The target was the Nitrosopumilus output domain-containing protein, from Archaea.

Target sequence: MVENKGIPSSQELVAIAIEDALNEMGDPTLEIVSNRLFQEYRCSLLDCADHPDYLANVLKEIFGYAHIAIVEKIRNNLGEFAYEEPVEEFVRVLSK

Starting antibody Fv, numbered sequentially along each chain (H: heavy, L: light; target residues unprefixed): VH: QVQLVQSGAEVKKPGASVKVSCKAFGYTFTDSFIHWVRQAPGQGLEWVGWIYPKSGKTNYAQKFQGRVTMTRDTSISTAYMELSRLRSDDTAVYYCARYLLYMFAYDIWGQGTMVTVSS VL: DIQMTQSPSSVSASVGDRVTIACRASESIGNGLNWYQQRPGKAPQLLIYAADHLHSGVPSRFSGSGSGTDFTLTINSLQPEDFATYYCQQGNLNSSTFGGGTKLEIK

This is the structural model for those sequences.
């Protein structure tokens, strides 16, 4: 058992991957997406693991066709975890 | 009709400052980023930085950090770029452009402001 | 910063010709590549965004393709008004960067 850090939950892994992708696009992108999620769905980034459809809708509304680039970055940030449930389902729905 | 209208040409000496204005028409000024891009004579396009008029947040290209200041006045839908400690290689046309997150692109450009720096 | 390498730097062509212009990003940018046209003495104008989407009012003879690092602008059946300089650009809010430009001249 590794004692240096707690193992992040799938919700935490997903939230970190989203935050990192939006921060790599530049400030204030993370704030804009987070505010829209909250206004439309009362949903945080942690909640997005259970609601990939909400995130998908918000990304399409804000970024149009360019949302594809953001989804690819989120997927890449998840790495090998993108192939393991429940994260795999999150990625599948987000990518539709 | 959506447009950006910039202030007129400027001639400056080395060491001086210049402030260029960019007035927005036909859209909600606070909904979109304003970027500044310059073009030296016969050269390509170079990003200077941006301002987000809603918040006043800015981001400057590293080359200009410490010499450029971007501001706005939302009551008159106008963005400003001030460049200080001018030198001859700052001679360029300075454009403002509307940036849309929908495209990650500049869909409307101002007409440009020629800034000439000479002794 | 993401470097954008554009080729060729200039091209001579005739009205009616097909022209292709290449752009390469130093790292993957997905489909986040834009193309601009700049006529002499004028501000740039957006042609294509998201690699292959024509901006409103752009003629269908313009097309874009590519993803990741390698992108192409194609102009089919050149018209006199197409003689201009073309720039690729990635518009990340951390740092927006342009290719060096391709000057398209009449032969």
């Amino acid at each position: 058992m590794v004692e240096n850090k707690g193992i992040p939950s799938s919700q935490e892994l997903v939230a970190i991957a989203i935050e990192d992708a939006l921060n790599e696009m530049g400030d204030p992108t993370l704030e804009i997406v987070s505010n829209r999620l909250f206004q439309e769905y009362r949903c945080s980034l942690l909640d997005c693991a259970d609601h990939p459809d909400y995130l998908a809708n918000v990304l399409k509304e804000i970024f149009g066709y360019a949302h594809i680039a953001i989804v690819e970055k989120i997927r890449n940030n998840l790495g090998e975890f993108a192939y393991e449930e429940p994260v795999e389902e999150f990625v599948r729905v987000l990518s539709k | 009709q959506v447009q950006l209208v910039q202030s007129g040409a400027e001639v400056k000496k080395p060491g001086a400052s210049v402030k260029v204005s960019c007035k927005a028409f036909g859209y909600t000024f606070t909904d979109s980023f304003i970027h500044w891009v310059r073009q030296a004579p016969g050269q390509g396009l170079e990003w200077v930085g941006w301002i987000y008029p809603k918040s006043g947040k800015t981001n400057y290209a590293q080359k200009f950090q410490g010499r450029v200041t971007m501001t706005r006045d939302t009551s008159i839908s106008t963005a400003y770029m001030e460049l200080s400690r001018l030198r001859s290689d700052d001679t360029a046309v300075y454009y403002c452009a509307r940036y849309l997150l929908y495209m990650f692109a500049y869909d409307i450009w101002g007409q440009g402001t020629m800034v000439t720096v000479s002794s | 910063d993401i470097q954008m390498t554009q080729s060729p730097s200039s091209v001579s062509a005739s009205v009616g010709d097909r022209v292709t212009i290449a752009c390469r990003a130093s790292e993957s940018i997905g489909n986040g590549l834009n193309w601009y046209q700049q006529r002499p003495g004028k501000a740039p104008q957006l042609l294509i965004y998201a690699a292959d989407h024509l901006h409103s009012g752009v003629p269908s003879r313009f097309s874009g393709s590519g993803s990741g690092t390698d992108f192409t602008l194609t102009i089919n059946s050149l018209q006199p008004e197409d003689f201009a300089t073309y720039y690729c650009q990635q518009g990340n809010l951390n740092s927006s960067t342009f290719g060096g430009g391709t000057k398209l001249e009449i032969k």

All structures and outcomes here were computed, and none has been tested by experiment.

The first mutant paired L:H53R in CDR-L2 with L:N92Q in CDR-L3, and the result was a loss in predicted binding relative to the starting design. L:His53 had rested against Tyr65, while L:Asn92 had hydrogen-bonded to the backbone of Glu24 and touched Medium-sized hydrophobic Met25. Both replacements were longer and may have overshot these partners, but the mutant could not be placed reliably on the target, and neither mutation could be blamed alone. The starting design remained the incumbent.

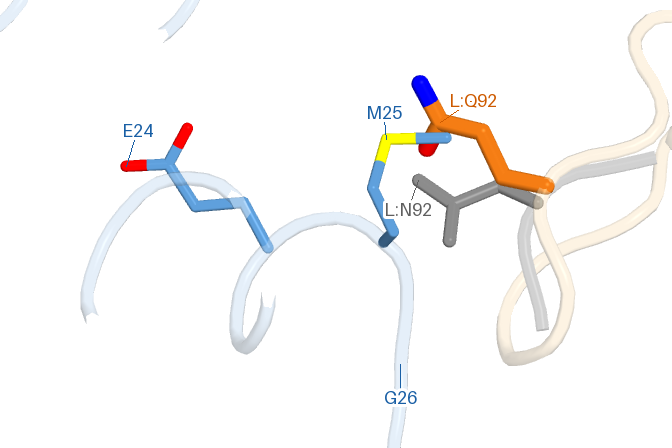
L:N92Q is overlaid on the earlier design's pose near Glu24, Met25 and Gly26, with the old side chain gray, the new one orange and target residues blue. In every panel, a dashed line is a polar contact in that particular model; a bond that most other predictions lack is treated as absent in the text.

With L:G32L in CDR-L1, the binder was predicted to hold the target far more firmly. Glycine, lacking a side chain, had made no consistent contact, whereas leucine reached Ala66 and Ala69. These alanines lay about one helical turn apart, and their small methyl groups probably left a shallow nonpolar space that leucine could fill and shield from water. The mutant became the incumbent.

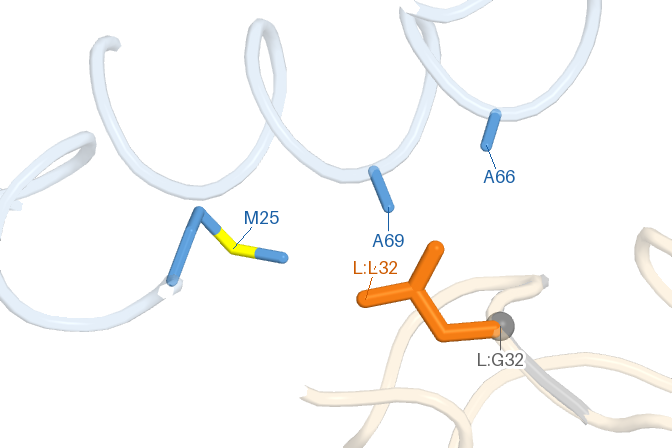
L:G32L is shown with target residues Met25, Ala66 and Ala69.

For H:W50K in CDR-H2, the direction of predicted binding was sharply downward. In the incumbent, the tryptophan lay against Pro28; with lysine, no dependable binding arrangement emerged. Aromatic rings stack well on proline, and a flexible, charged chain presumably could not replace that broad surface, even with the acidic Asp27 nearby. H:Trp50 was kept.

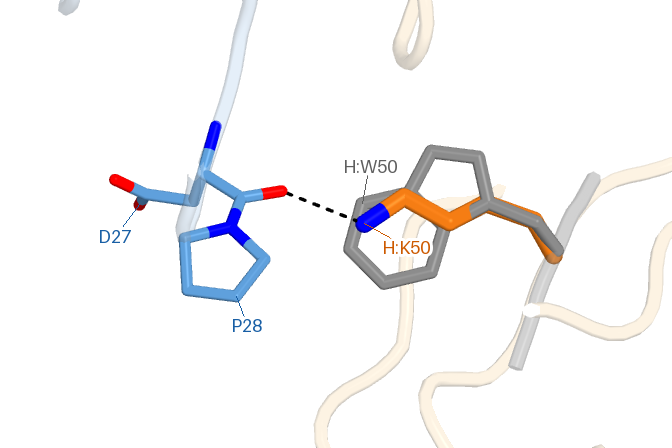
H:W50K is shown beside target residues Asp27 and Pro28.

Binding was next computed for L:L32M in CDR-L1, and the result was rough parity with the incumbent. Leucine had touched both Ala66 and Ala69, while methionine kept only Ala69. The site therefore seemed to accept a hydrophobic side chain of about this size, branched or not, without depending much on the Ala66 contact. Leucine stayed.

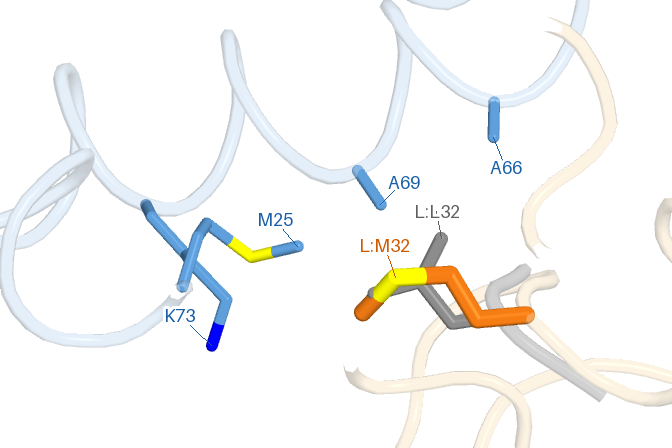
L:L32M appears among target residues Met25, Ala66, Ala69 and Lys73.

With L:A50G in CDR-L2, the modelled hold on the target was much weaker. The alanine had sat against Tyr65, and the glycine mutant gave no trustworthy pose. Removing one methyl group may have cost so much because it both opened a gap beside the tyrosine and loosened the backbone of the loop. The incumbent was unchanged.

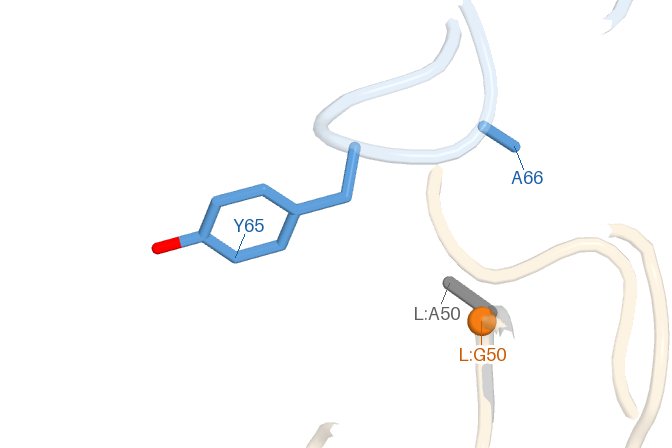
L:A50G is shown next to target residues Tyr65 and Ala66.

Combining H:L101W in CDR-H3 with L:H53L in CDR-L2 sent predicted binding steeply downward. H:Leu101 had nestled against Ile62 and Phe63, and L:His53 against Tyr65, but the new complex was too uncertain to assign contacts. Tryptophan may have been too bulky for the first site, and leucine removed a polar ring from the second. Their effects could not be separated, and neither was carried forward.

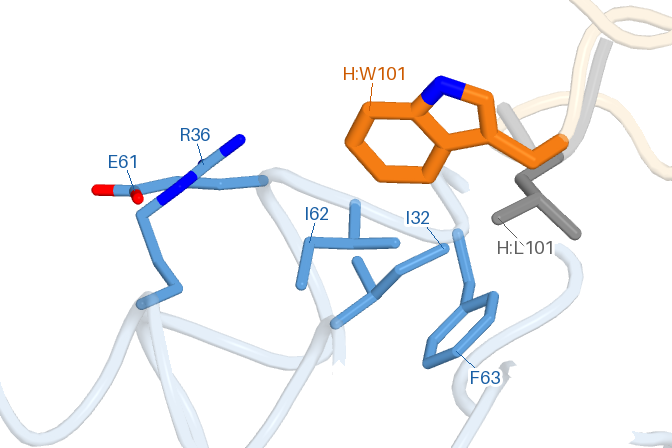
H:L101W is overlaid on the earlier design's pose near Ile32, Arg36, Glu61, Ile62 and Phe63.

The single mutant H:L101K was examined next and showed a large predicted loss against the incumbent. Leucine's fit against Ile62 and Phe63 gave way to a complex with no well-defined arrangement. Burying lysine's charge against these nonpolar residues would mean shedding water with little in return, a plausible reason for the drop. H:Leu101 was retained.

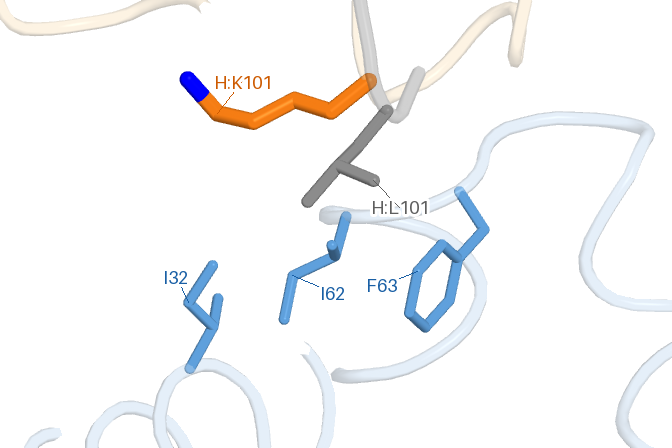
H:L101K is overlaid on the earlier design's pose beside Ile32, Ile62 and Phe63.

With H:L101Y at the same CDR-H3 position, the binder was expected to grip the target far less firmly. Where the tyrosine would sit could not be established. Since an uncharged aromatic residue also failed to replace leucine, the patch at Ile62 and Phe63 appeared to demand more than neutrality, perhaps a compact, wholly nonpolar side chain. The incumbent stood.

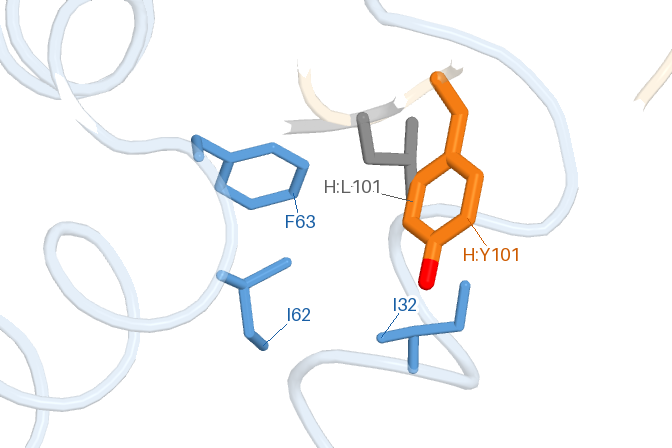
H:L101Y is shown with target residues Ile32, Ile62 and Phe63.

For L:H53A in CDR-L2, computed binding moved downward. Alanine still touched Tyr65, as histidine had, and L:Asp52 gained a hydrogen bond to that tyrosine. However, L:Asn31 lost its hydrogen bond to the Tyr65 backbone, L:Tyr49 lost contact with Tyr65, and L:Leu32 came away from Ala66. The larger histidine may have helped seat the tyrosine among its other light-chain partners, and it was kept.

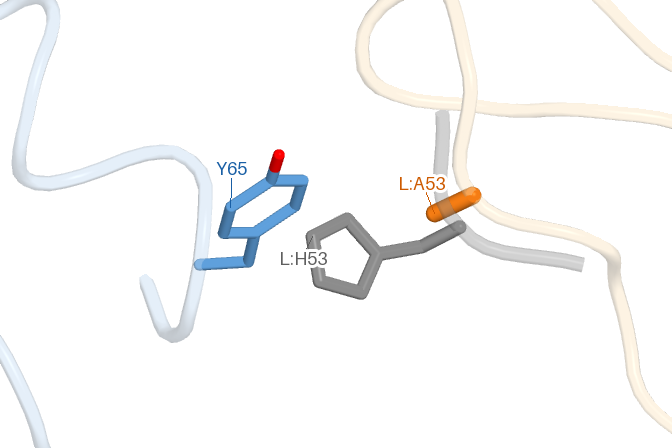
L:H53A is shown beside target residue Tyr65.

The pairing of H:F33K in CDR-H1 with H:Y102E in CDR-H3 produced a loss in modelled binding relative to the incumbent. Lysine traded the phenylalanine's packing on Pro28 for contact with Asp27 and a hydrogen bond to its backbone. H:Tyr102 had made a main-chain hydrogen bond with Ile62 and covered Gly64, whereas glutamate only grazed Ile62 and Phe63. Nearby, H:Trp50 parted from Pro28, H:Tyr52 from Ile32 and H:Leu101 from Ile62. Exchanging two rings for charged chains apparently loosened the heavy-chain side of the interface, and both mutations were dropped.

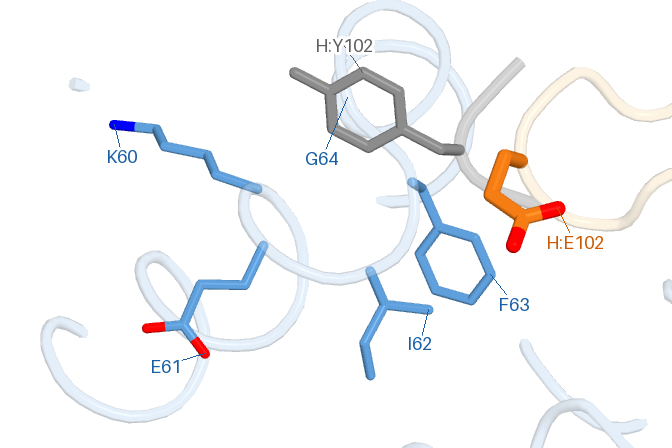
H:Y102E is shown along the target stretch from Lys60 to Gly64.

With L:G30V in CDR-L1, the binder held the target more firmly in the prediction. Glycine had merely brushed Glu72, but valine lay against Ile68, Ala69 and Glu72. L:Asn31 also picked up Ile68, although L:Leu32 lost its packing on Ala66 and L:Asn92 its packing on Met25. Covering more of the helix with a nonpolar side chain seemed to outweigh those losses. This mutant, carrying L:G32L as well, became the incumbent.

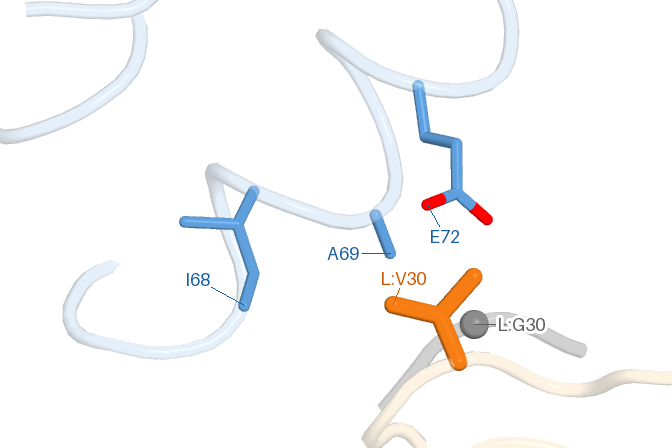
L:G30V appears with target residues Ile68, Ala69 and Glu72.

For L:N92L together with L:N94Y, both in CDR-L3, the predicted direction was downward. Leucine settled on Met25, which L:Asn92 had only skimmed. Tyrosine spread over Glu24, Met25 and Gly26 but gave up the hydrogen bond from L:Asn94 to the Glu24 backbone. L:Leu32 regained Ala66, while L:Leu93 lost Met25. The added packing may not have repaid the lost hydrogen bond and neighboring contact, though each mutation's share was unknown. Both asparagines stayed.

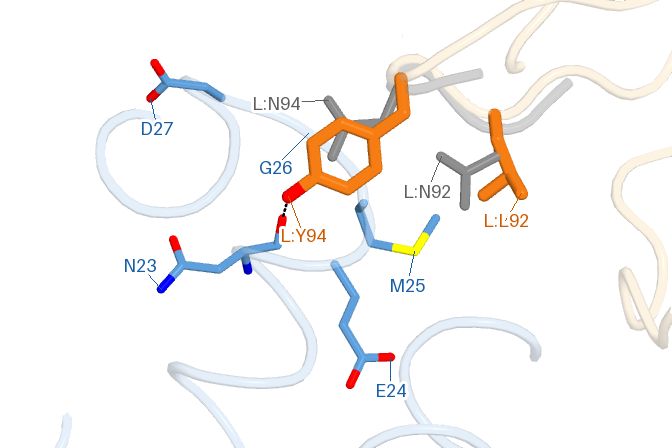
L:N92L and L:N94Y are shown along the target stretch from Asn23 to Asp27.

Binding was then modelled for L:V30A in CDR-L1 with L:Y49D in the framework, and it fell short of the incumbent's. Alanine kept Ala69 but no longer reached Ile68 or Glu72, and aspartate made no lasting contact where L:Tyr49 had met Tyr65. Elsewhere, L:Leu32 gained Met25, L:Ala50 gained Tyr65 and L:Asn92 hydrogen-bonded to the Glu24 backbone, while L:Asn31 lost Ile68 and L:Leu93 lost Met25. Both mutations withdrew nonpolar surface from the same helix, so either could have contributed. Neither was kept.

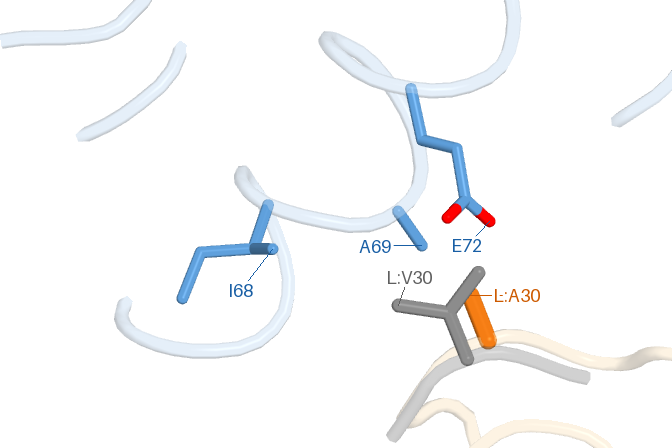
L:V30A is shown with target residues Ile68, Ala69 and Glu72.

With H:F104M in CDR-H3 and L:L93M in CDR-L3, the computed hold on the target was firmer. Each methionine kept its predecessor's partners: Met25, Phe63 and Ala66 for H:Met104, and Met25 for L:Met93. The new contacts arose elsewhere, between H:Tyr102 and Glu61, L:Leu32 and Ala66, and L:Ala50 and Tyr65. More flexible side chains around Met25 may have let the surrounding loops settle closer, but the gain could be credited only to the pair. Both were carried into the new incumbent.

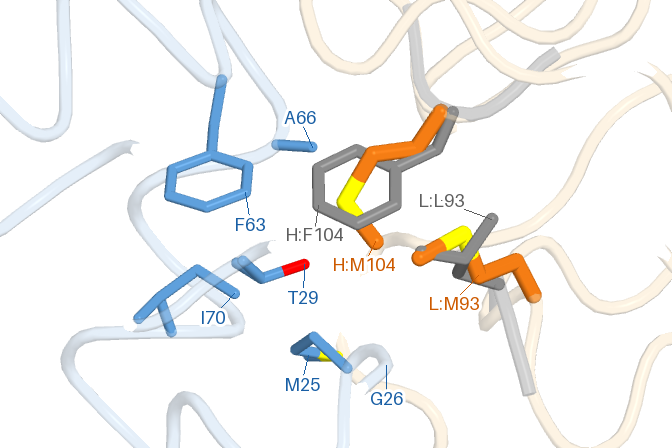
H:F104M and L:L93M are shown among target residues Met25, Gly26, Thr29, Phe63, Ala66 and Ile70.

Introducing H:L101V in CDR-H3 and L:H53Y in CDR-L2 took predicted binding far downward. Valine still met Ile62 and Phe63, and tyrosine still met Tyr65, so the contacts did not explain the loss. It was consistent with the earlier sensitivity of H:Leu101, although a cost from the larger ring replacing L:His53 could not be excluded. The incumbent was retained.

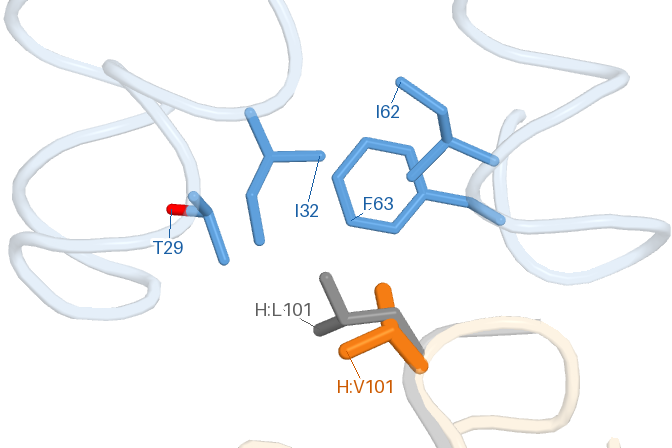
H:L101V appears beside target residues Thr29, Ile32, Ile62 and Phe63.

For L:H53Q in CDR-L2, predicted binding came out about level with the incumbent. Glutamine preserved the histidine's contact with Tyr65, though L:Asn31 slipped from Ile68 and L:Tyr49 from Tyr65. Glutamine resembles histidine in reach and polarity, which may be why it served where alanine had not. Histidine remained in place.

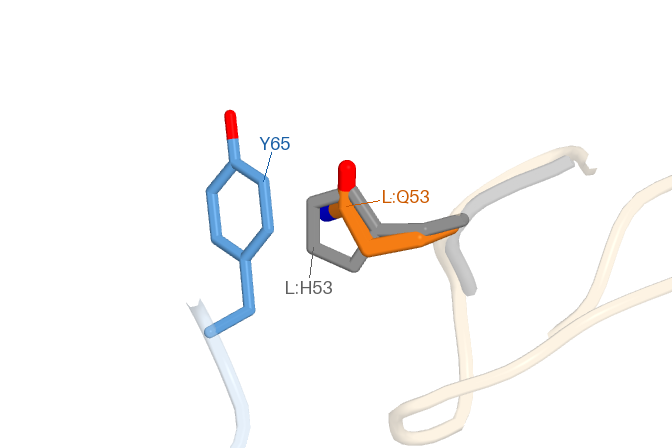
L:H53Q is shown next to target residue Tyr65.

The best design overall carried L:G30V, L:G32L, L:L93M and H:F104M. It was predicted to bind far better than the starting design, and its interface was modelled with confidence.

Final sequence: VH: QVQLVQSGAEVKKPGASVKVSCKAFGYTFTDSFIHWVRQAPGQGLEWVGWIYPKSGKTNYAQKFQGRVTMTRDTSISTAYMELSRLRSDDTAVYYCARYLLYMMAYDIWGQGTMVTVSS VL: DIQMTQSPSSVSASVGDRVTIACRASESIVNLLNWYQQRPGKAPQLLIYAADHLHSGVPSRFSGSGSGTDFTLTINSLQPEDFATYYCQQGNMNSSTFGGGTKLEIK

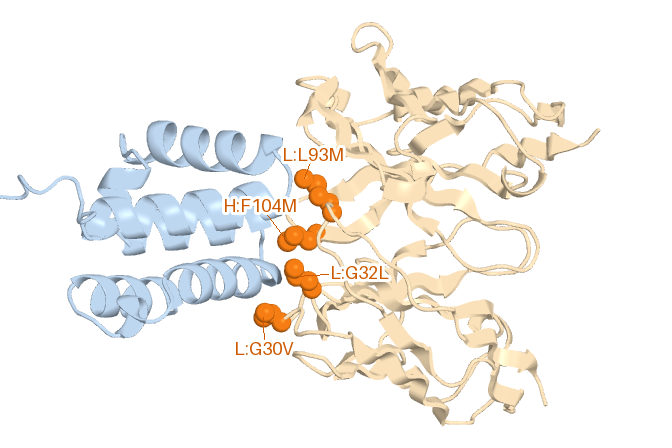
The whole final complex is shown with the target pale blue, the binder pale orange and the side chains that differ from the start as orange spheres.

Taken together, the predictions favored nonpolar coverage of the target helix from Tyr65 to Glu72. The clearest gains came from replacing CDR-L1 glycines with L:Leu32, for which methionine served about equally, and L:Val30. Tyr65 was best accommodated by L:Tyr49, L:Ala50 and a medium-sized polar residue, L:His53 or glutamine, with L:Asn31 bonding to its backbone.

At the center, they favored H:Leu101 against Ile62 and Phe63, and H:Tyr102 with its main-chain hydrogen bond to Ile62. The flexible hydrophobic pair H:Met104 and L:Met93 suited Met25, with L:Asn94 bonding to the adjacent Glu24 backbone. Around Pro28, the preferred design kept the aromatic H:Phe33, H:Trp50 and H:Tyr52, beside a salt bridge from H:Lys57 to Asp27 that no mutant tested.

The predictions disfavored putting charged residues in place of aromatic or aliphatic packing, shrinking L:Ala50 or L:His53, and replacing both CDR-L3 asparagines with bulkier side chains. They argued most consistently against disturbing H:Leu101, since every mutant that changed it, alone or in a pair, fared far worse.